The surface this binder covered was almost entirely helical, a patch of an OsmC family protein from Bacillus glycinifermentans where methionine, valine and a few small residues lay among arginines and lysines. The binder was a 64-residue miniprotein. Every structure and outcome here was computed, and none was tested at the bench.

Target: MKTNVKIVWNNGVKGDGSLKTEFLNTKIAIPAEFGGSGDGSSPKEILVASATACYTSVLVSMIESRGLPVVDVAVDSEGLSSDDEFKIIHRPRIVLSEKATEKQTQSANRIFAAADRGCTVGNLLKKADVKIEVRGEIFTK

Starting binder: NEERFFEIFEEFINEYGGELSDEEYDDVEFAFDAAWMRKNGLPVDVEEIFDEELMELYEEIMSL

Structure prediction before any mutation:
Amino acid sequence: MKTNVKIVWNNGVKGDGSLKTEFLNTKIAIPAEFGGSGDGSSPKEILVASATACYTSVLVSMIESRGLPVVDVAVDSEGLSSDDEFKIIHRPRIVLSEKATEKQTQSANRIFAAADRGCTVGNLLKKADVKIEVRGEIFTK
Amino acid sequence: NEERFFEIFEEFINEYGGELSDEEYDDVEFAFDAAWMRKNGLPVDVEEIFDEELMELYEEIMSL
């Protein structure tokens, strides 16, 4: 598998770039704390987005694998930096159909950790000593 | 296929009718998820995630 990324950058440290892939098109910039404009996505923001997209893709795949009657899936994630640690918190939300059986509801409660275990991007980040937490919630419609 | 795959999981759990620890249950459930993902062309690094015993279970599931 091959992924191509192209950046065109303008106006030095205080400037910005255009980051493009087959499906991404976003403005990037150097964070203000490093002398940049701060007016675009940072590398850490993109890293957290990548981890979140991977987690969500695995979660959706496992929902289908288990045949769970899910009405809605959402994931909110945050990245937290300190001098010695980088941490990502995934907050997945699943809305189950009111027709879900108790067995399906129990399976849904186990799925959040399973998705983290199966997340290839997340597992690569864990090798780099990134801490990943998952705090899932289930609702019924 | 979804419905049949979950039915196979249920039959497997019933066949081993003895006690599975919570960890063993999670491992079996995850192996079935991984097999389903692989059969549908979805990325999962089973070789990096699974120990020898879980890999053996996964390969048995893939032969179904």

At the outset, the binder's second helix laid Phe30, Trp36 and Met37 against the target, while its Asp27, Glu29 and Asp33 paired with target arginines. The first helix and a loop added further contacts. Each round altered the current lead, initially this starting design, and was judged against it.

Round one introduced Glu10Gln + Tyr25Arg, and the variant was predicted to bind about as well as the lead. Glu10 had formed a salt bridge with the target's Lys103, whereas glutamine only grazed target Arg66. Tyr25 had rested on target Arg110, and its replacement put two positive charges close together. New packing from the binder's Phe6 and Phe9 may have compensated. Neither change was kept.

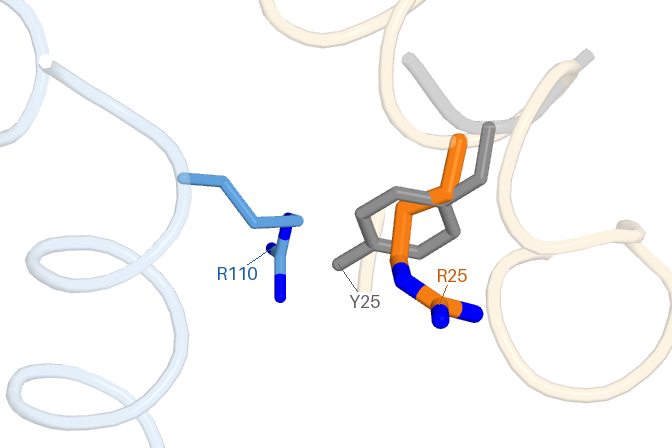
Tyr25Arg beside target Arg110, with the old side chain in gray, the new one in orange and target residues in blue. These views use one predicted model apiece and draw its polar contacts as dashes; the discussion ignores those that don't recur across predictions.

With Glu29Gly + Phe30Gly, in round two, predicted engagement was severely impaired, and the binder had no reliable placement. Glu29 had bridged the target's Arg66 and Arg110 and hydrogen-bonded to its Ser107, while Phe30 had covered target Met62, Ala114, Arg117 and Gly118. Glycine offers neither charge nor bulk, and two in a row could also have loosened the helix.

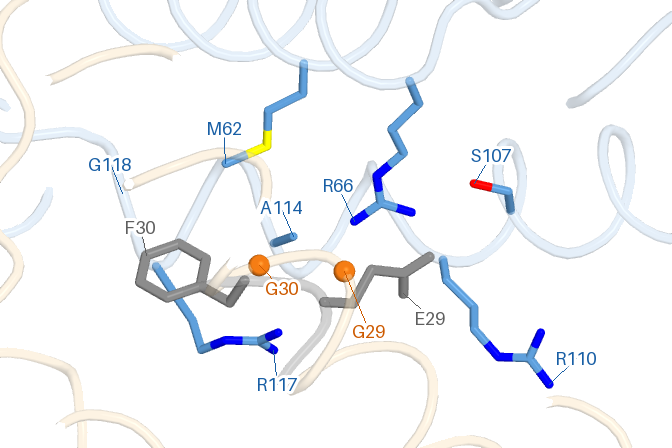
Phe30Gly and Glu29Gly with target Met62, Arg66, Ser107, Arg110, Ala114, Arg117 and Gly118.

Round three's Trp36Pro + Glu48Ala variant was expected to bind far less tightly, and its position on the target was uncertain. The tryptophan had lain across target Ser61, Glu64 and Ser65, and Glu48, in the binder's loop, had paired with target Lys127. Proline both removes a broad ring and interrupts helical hydrogen bonding, making it the likelier culprit.

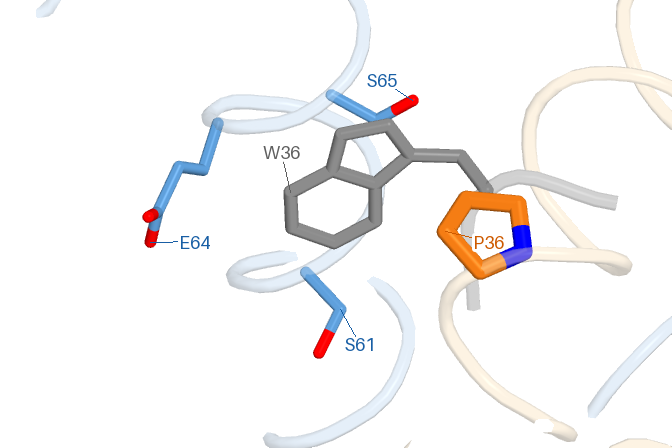
Trp36Pro with target Ser61, Glu64 and Ser65.

In round four, the Phe30Tyr + Met37Val form performed worse than the lead in the prediction, with no dependable pose. Tyrosine's hydroxyl may have been unwelcome where Phe30 met target Met62 and Ala114. Valine, short and branched, may have failed to reach target Val58 and Met62 as the binder's methionine had.

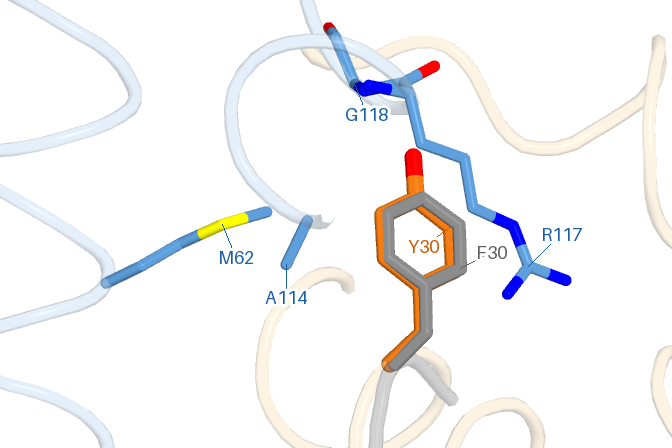
Phe30Tyr with target Met62, Ala114, Arg117 and Gly118.

After Asp33Ile + Trp36Gln, in round five, modelled binding moved sharply downward and no convincing complex emerged. Asp33 had packed against target Met62, hydrogen-bonded to Ser65 and formed a salt bridge with Arg66. Isoleucine could supply neither polar interaction, and glutamine lacked the flat face that Trp36 had offered the same target helix.

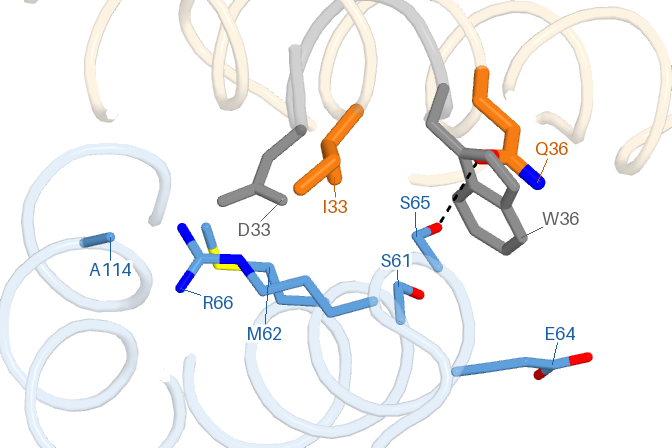
Asp33Ile and Trp36Gln with target Ser61, Met62, Glu64, Ser65, Arg66 and Ala114.

Round six made Met37Lys + Glu48Gln, and predicted recognition deteriorated badly, again leaving the binding mode unresolved. Lysine brought a charge to the position that had touched the target's nonpolar Val58 and Met62, which was probably costly. Glutamine also neutralized the binder's partner for target Lys127. The starting design remained the lead.

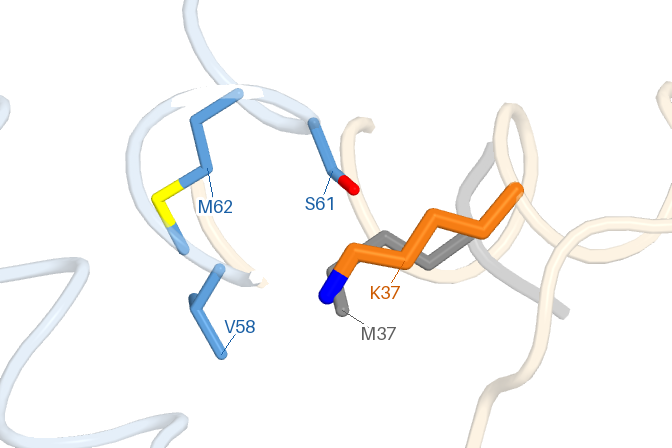
Met37Lys with target Val58, Ser61 and Met62.

Round seven gave Leu42Ile + Glu48Ser, a variant predicted to bind more tightly. Leu42 had only brushed target Ser61, but isoleucine settled against it. Ser48 gave up the salt bridge to target Lys127 and instead packed on target Arg117, hydrogen-bonding to it through both side chain and backbone. The binder's Val44 and Asp45 also came onto target Gly118, Asp45 through a backbone-to-backbone hydrogen bond. The pair seemed to seat the whole loop more closely, and both changes were carried forward in the new lead.

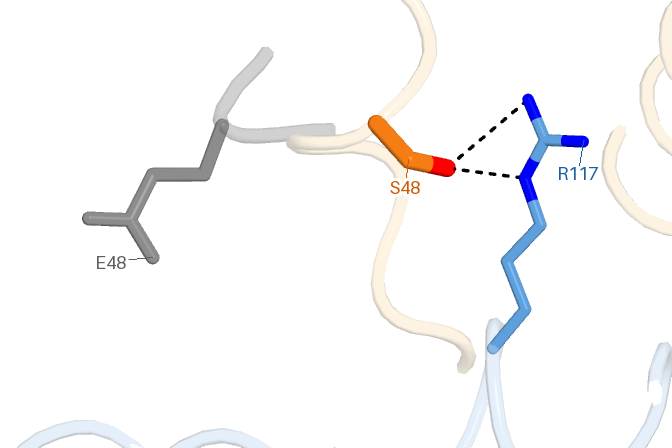
Glu48Ser beside target Arg117, with the old binder laid onto the new pose.

When the binder took on Asp33Trp + Leu54Asp in round eight, its predicted engagement was greatly weakened, and it could not be placed with confidence. A bulky ring replaced the compact carboxylate serving target Ser65 and Arg66. Leu54, in the third helix, had hardly reached target Arg117, so any harm from aspartate there may have come through the binder's own fold.

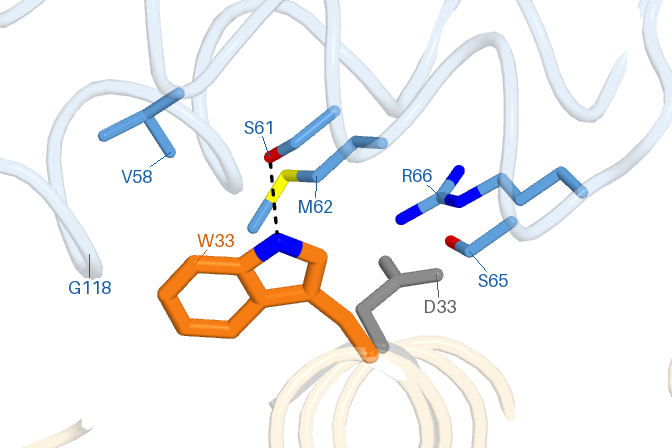
Asp33Trp with target Val58, Ser61, Met62, Ser65, Arg66 and Gly118.

The Phe32Met + Asp45Glu variant of round nine was expected to bind less tightly. Phe32 had skimmed target Ser65, and methionine made no lasting contact. Glu45 preserved the hydrogen bonds to target Gly118 and Asn123 but no longer packed on Gly118. Further along, the binder's Glu47 lost a salt bridge it had been making with target Lys127, and Ser48 stopped packing on Arg117. One extra methylene may have been enough to displace the loop.

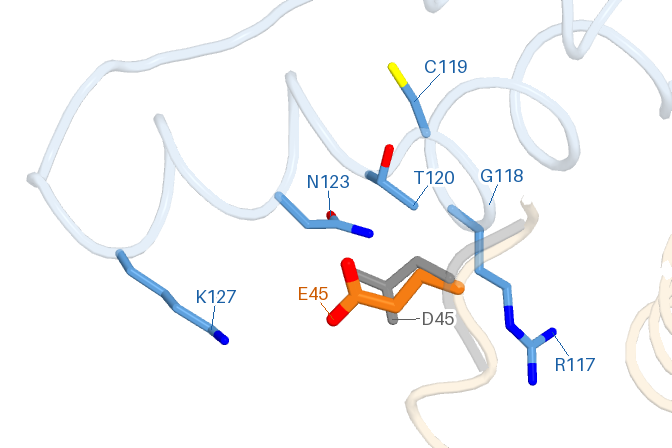
Asp45Glu with target Arg117, Gly118, Cys119, Thr120, Asn123 and Lys127.

In round ten, Asp33Leu + Ile42Leu fared far worse than the lead computationally and yielded no trustworthy pose. Position 42, which had packed on target Ser61, merely returned to a residue the starting design had tolerated. Suspicion therefore fell on Leu33, roughly aspartate's shape but unable to bond with target Ser65 or Arg66.

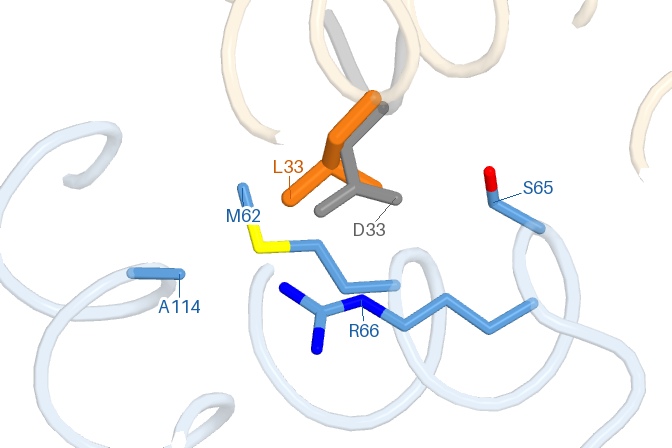
Asp33Leu with target Met62, Ser65, Arg66 and Ala114, the variant laid onto the earlier design's pose.

Modelled binding went down after Asp26Glu + Asp45Gly in round eleven. Glu26 packed on target Arg110, which the aspartate had scarcely reached. Gly45, however, lost the hydrogen bonds to target Gly118 and Asn123 and retained only a glancing contact with Thr120. The binder's Ile42, Val44 and Glu47 lost contacts too, suggesting that Asp45 had steadied the loop around it.

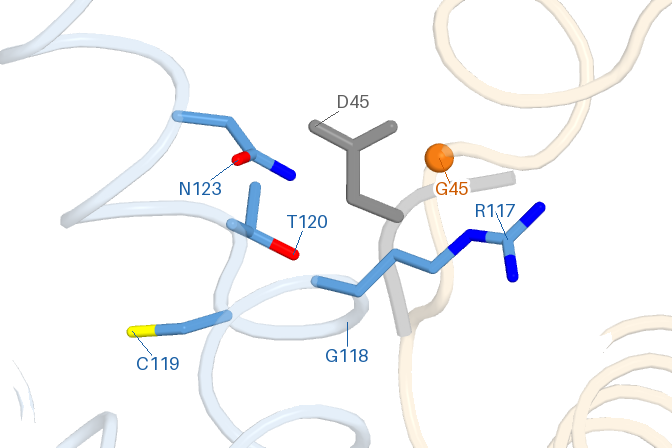
Asp45Gly with target Arg117, Gly118, Cys119, Thr120 and Asn123.

With Asp27Glu + Trp36Arg, in round twelve, recognition was predicted to deteriorate steeply. Although Glu27 kept the negative charge, it lost the salt bridge to target Arg117, a reminder that such pairs depend on geometry. Arg36 still touched target Ser65 and hydrogen-bonded to its backbone, but gave up tryptophan's packing on Glu64.

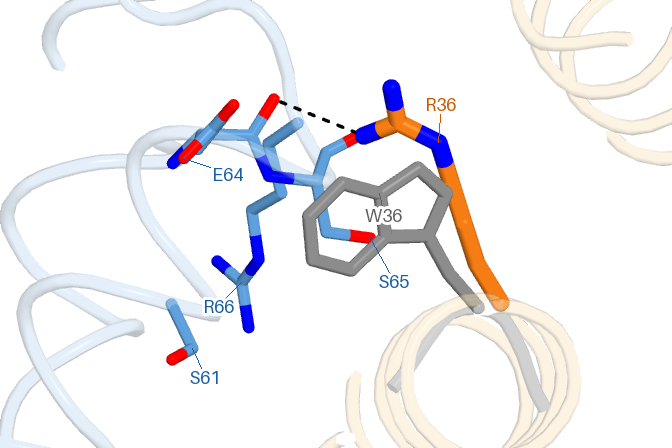
Trp36Arg with target Ser61, Glu64, Ser65 and Arg66.

Round thirteen's Asp26Ile + Ser48Ala variant was a weaker binder by prediction. Ile26 gained packing on target Arg110, but Ala48, lacking the hydroxyl, lost its hold on target Arg117. The binder's Phe30 and Ile49 picked up contacts, while Met37 and Ile42 came off target Ser61 and Val44 left Gly118. The added nonpolar contact apparently did not make up for a looser loop.

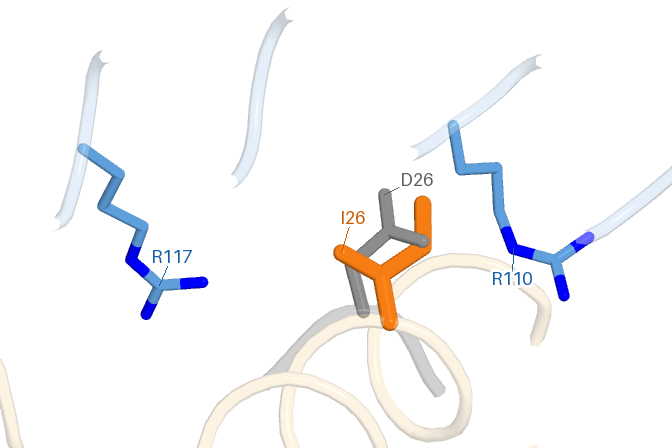
Asp26Ile with target Arg110 and Arg117.

Round fourteen combined Trp36Arg + Glu47Asp, and predicted engagement was impaired. Arg36 again exchanged packing on target Glu64 for a hydrogen bond to the Ser65 backbone, and the shorter Asp47 lost the salt bridge to target Lys127. The decline was milder than in round twelve, hinting that Asp27Glu had done damage of its own there.

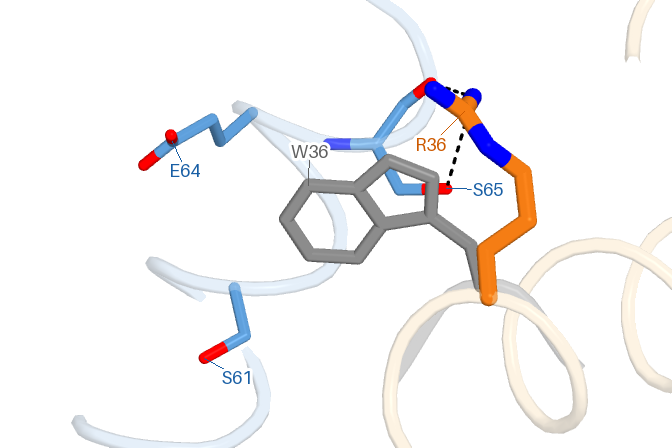
Trp36Arg with target Ser61, Glu64 and Ser65.

The Phe6Asp + Glu47Tyr variant of round fifteen was expected to bind about as tightly as the lead. Asp6 packed on target Arg66, as phenylalanine had, while Tyr47 abandoned target Lys127 and found no other steady partner. Unless the two effects cancelled, that salt bridge was worth little, which would point to the loss of Trp36 as the problem in the previous round. Neither change was adopted.

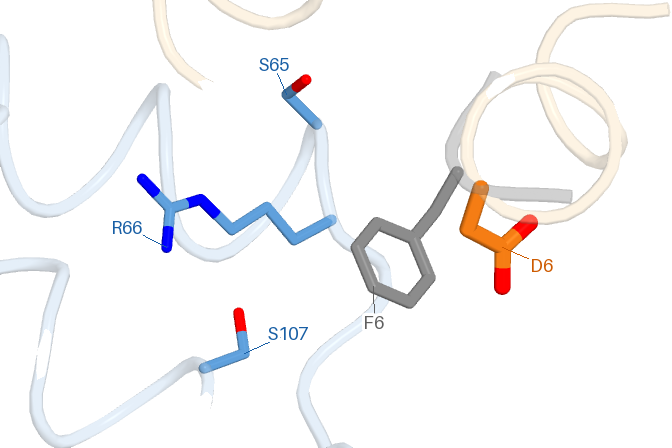
Phe6Asp with target Ser65, Arg66 and Ser107.

In round sixteen, Asp33Glu + Ser48Gly came out worse than the lead in the calculation. Glu33 reproduced aspartate's contacts with target Met62, Ser65 and Arg66, but the binder's Glu29 and Trp36 lost their packing, perhaps because the longer side chain shifted the helix. Gly48 held target Arg117 by its backbone hydrogen bond alone. Either change could have been responsible.

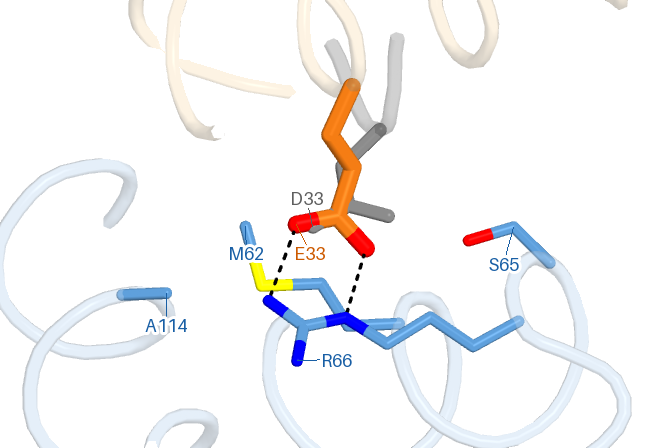
Asp33Glu with target Met62, Ser65, Arg66 and Ala114.

After Phe6His + Phe9Arg, in round seventeen, modelled binding moved upward. His6 left target Arg66 and only grazed Glu64 and Ser65. Phe9 had made no consistent contact, whereas Arg9 hydrogen-bonded to both the backbone and side chain of target Ser65 and packed on Arg66. Those bonds plausibly outweighed the repulsion between the two arginines and the loss of the Tyr25 and Glu29 contacts with target Arg110. Both changes passed into the new lead.

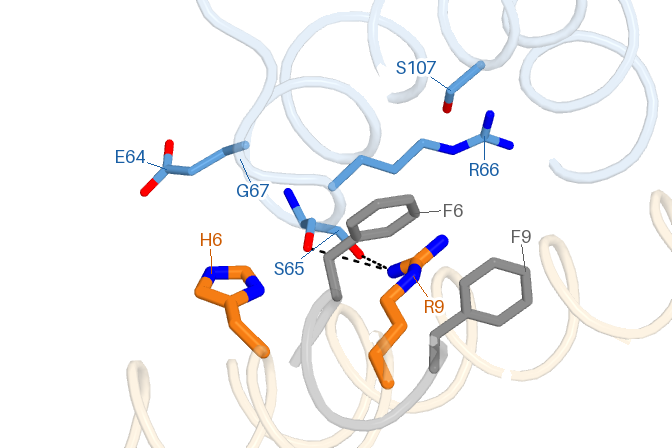
Phe6His and Phe9Arg with target Glu64, Ser65, Arg66, Gly67 and Ser107.

Round eighteen made Met55Lys + Ile61Leu, and predicted recognition improved. Both positions lay in the binder's third helix, and neither made steady contact with the target before or after. The binder's Asp22 gained packing on target Arg110, but the contacts did not really explain the result; an indirect effect through the fold was possible. Both changes were kept.

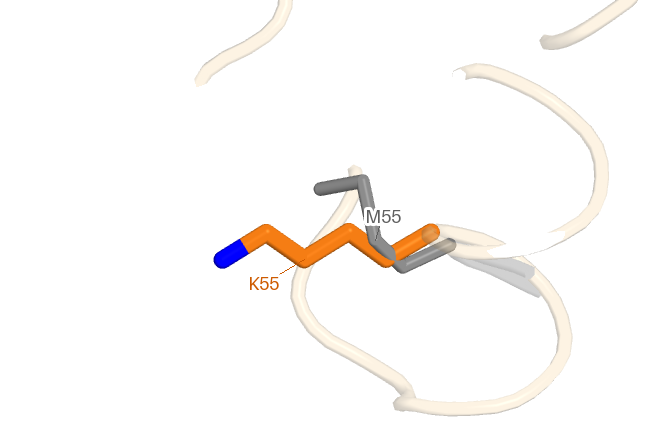
Met55Lys, with no target residue close enough to be drawn.

That variant was the best of the run, carrying Phe6His + Phe9Arg + Leu42Ile + Glu48Ser + Met55Lys + Ile61Leu. It was predicted to bind far better than the starting design, with a confidently modelled interface.

Final binder: NEERFHEIREEFINEYGGELSDEEYDDVEFAFDAAWMRKNGIPVDVESIFDEELKELYEELMSL

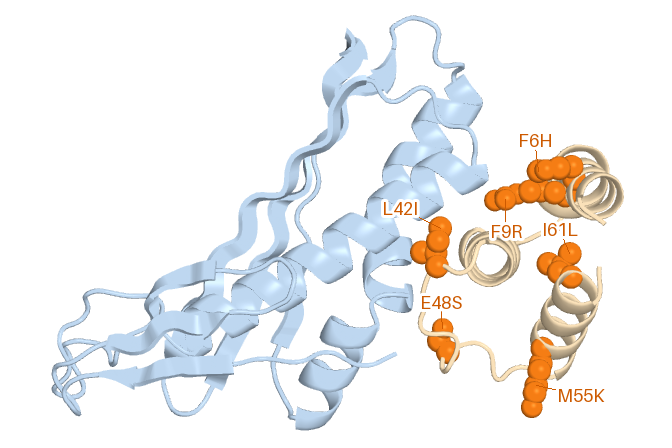
The whole final complex, with the target in pale blue, the binder in pale orange and side chains that differ from the start as orange spheres.

Since changes always came in pairs, the preferences at single positions remained inferences. The predictions favored a binder helix with a nonpolar core: Phe30 against target Met62, Arg117 and Gly118, Met37 against Val58, Ser61 and Met62, and the broad ring of Trp36 over Glu64 and Ser65. Around it they favored well-placed carboxylates, with the binder's Asp33 serving target Ser65 and Arg66, Glu29 also meeting Arg66, and Asp27 meeting Arg117. Arg9, from the first helix, offered further hydrogen bonds to target Ser65.

In the loop, the predictions favored compact side chains: Ile42 on target Ser61, Asp45 bonded to target Gly118 and Asn123, and the hydroxyl of Ser48 on target Arg117. The salt bridges to target Lys103 and Lys127 looked dispensable. The things to avoid, on this computed evidence, were glycine or proline in the contact helix, hydrophobic residues at binder position 33, a charge at 37, loss of the rings at 30 and 36, and trimming away the side chains at 45 and 48. Even lengthening aspartate to glutamate at 27, 33 or 45 appeared only in variants predicted to bind more weakly, suggesting that this surface needed the right reach as much as the right charge.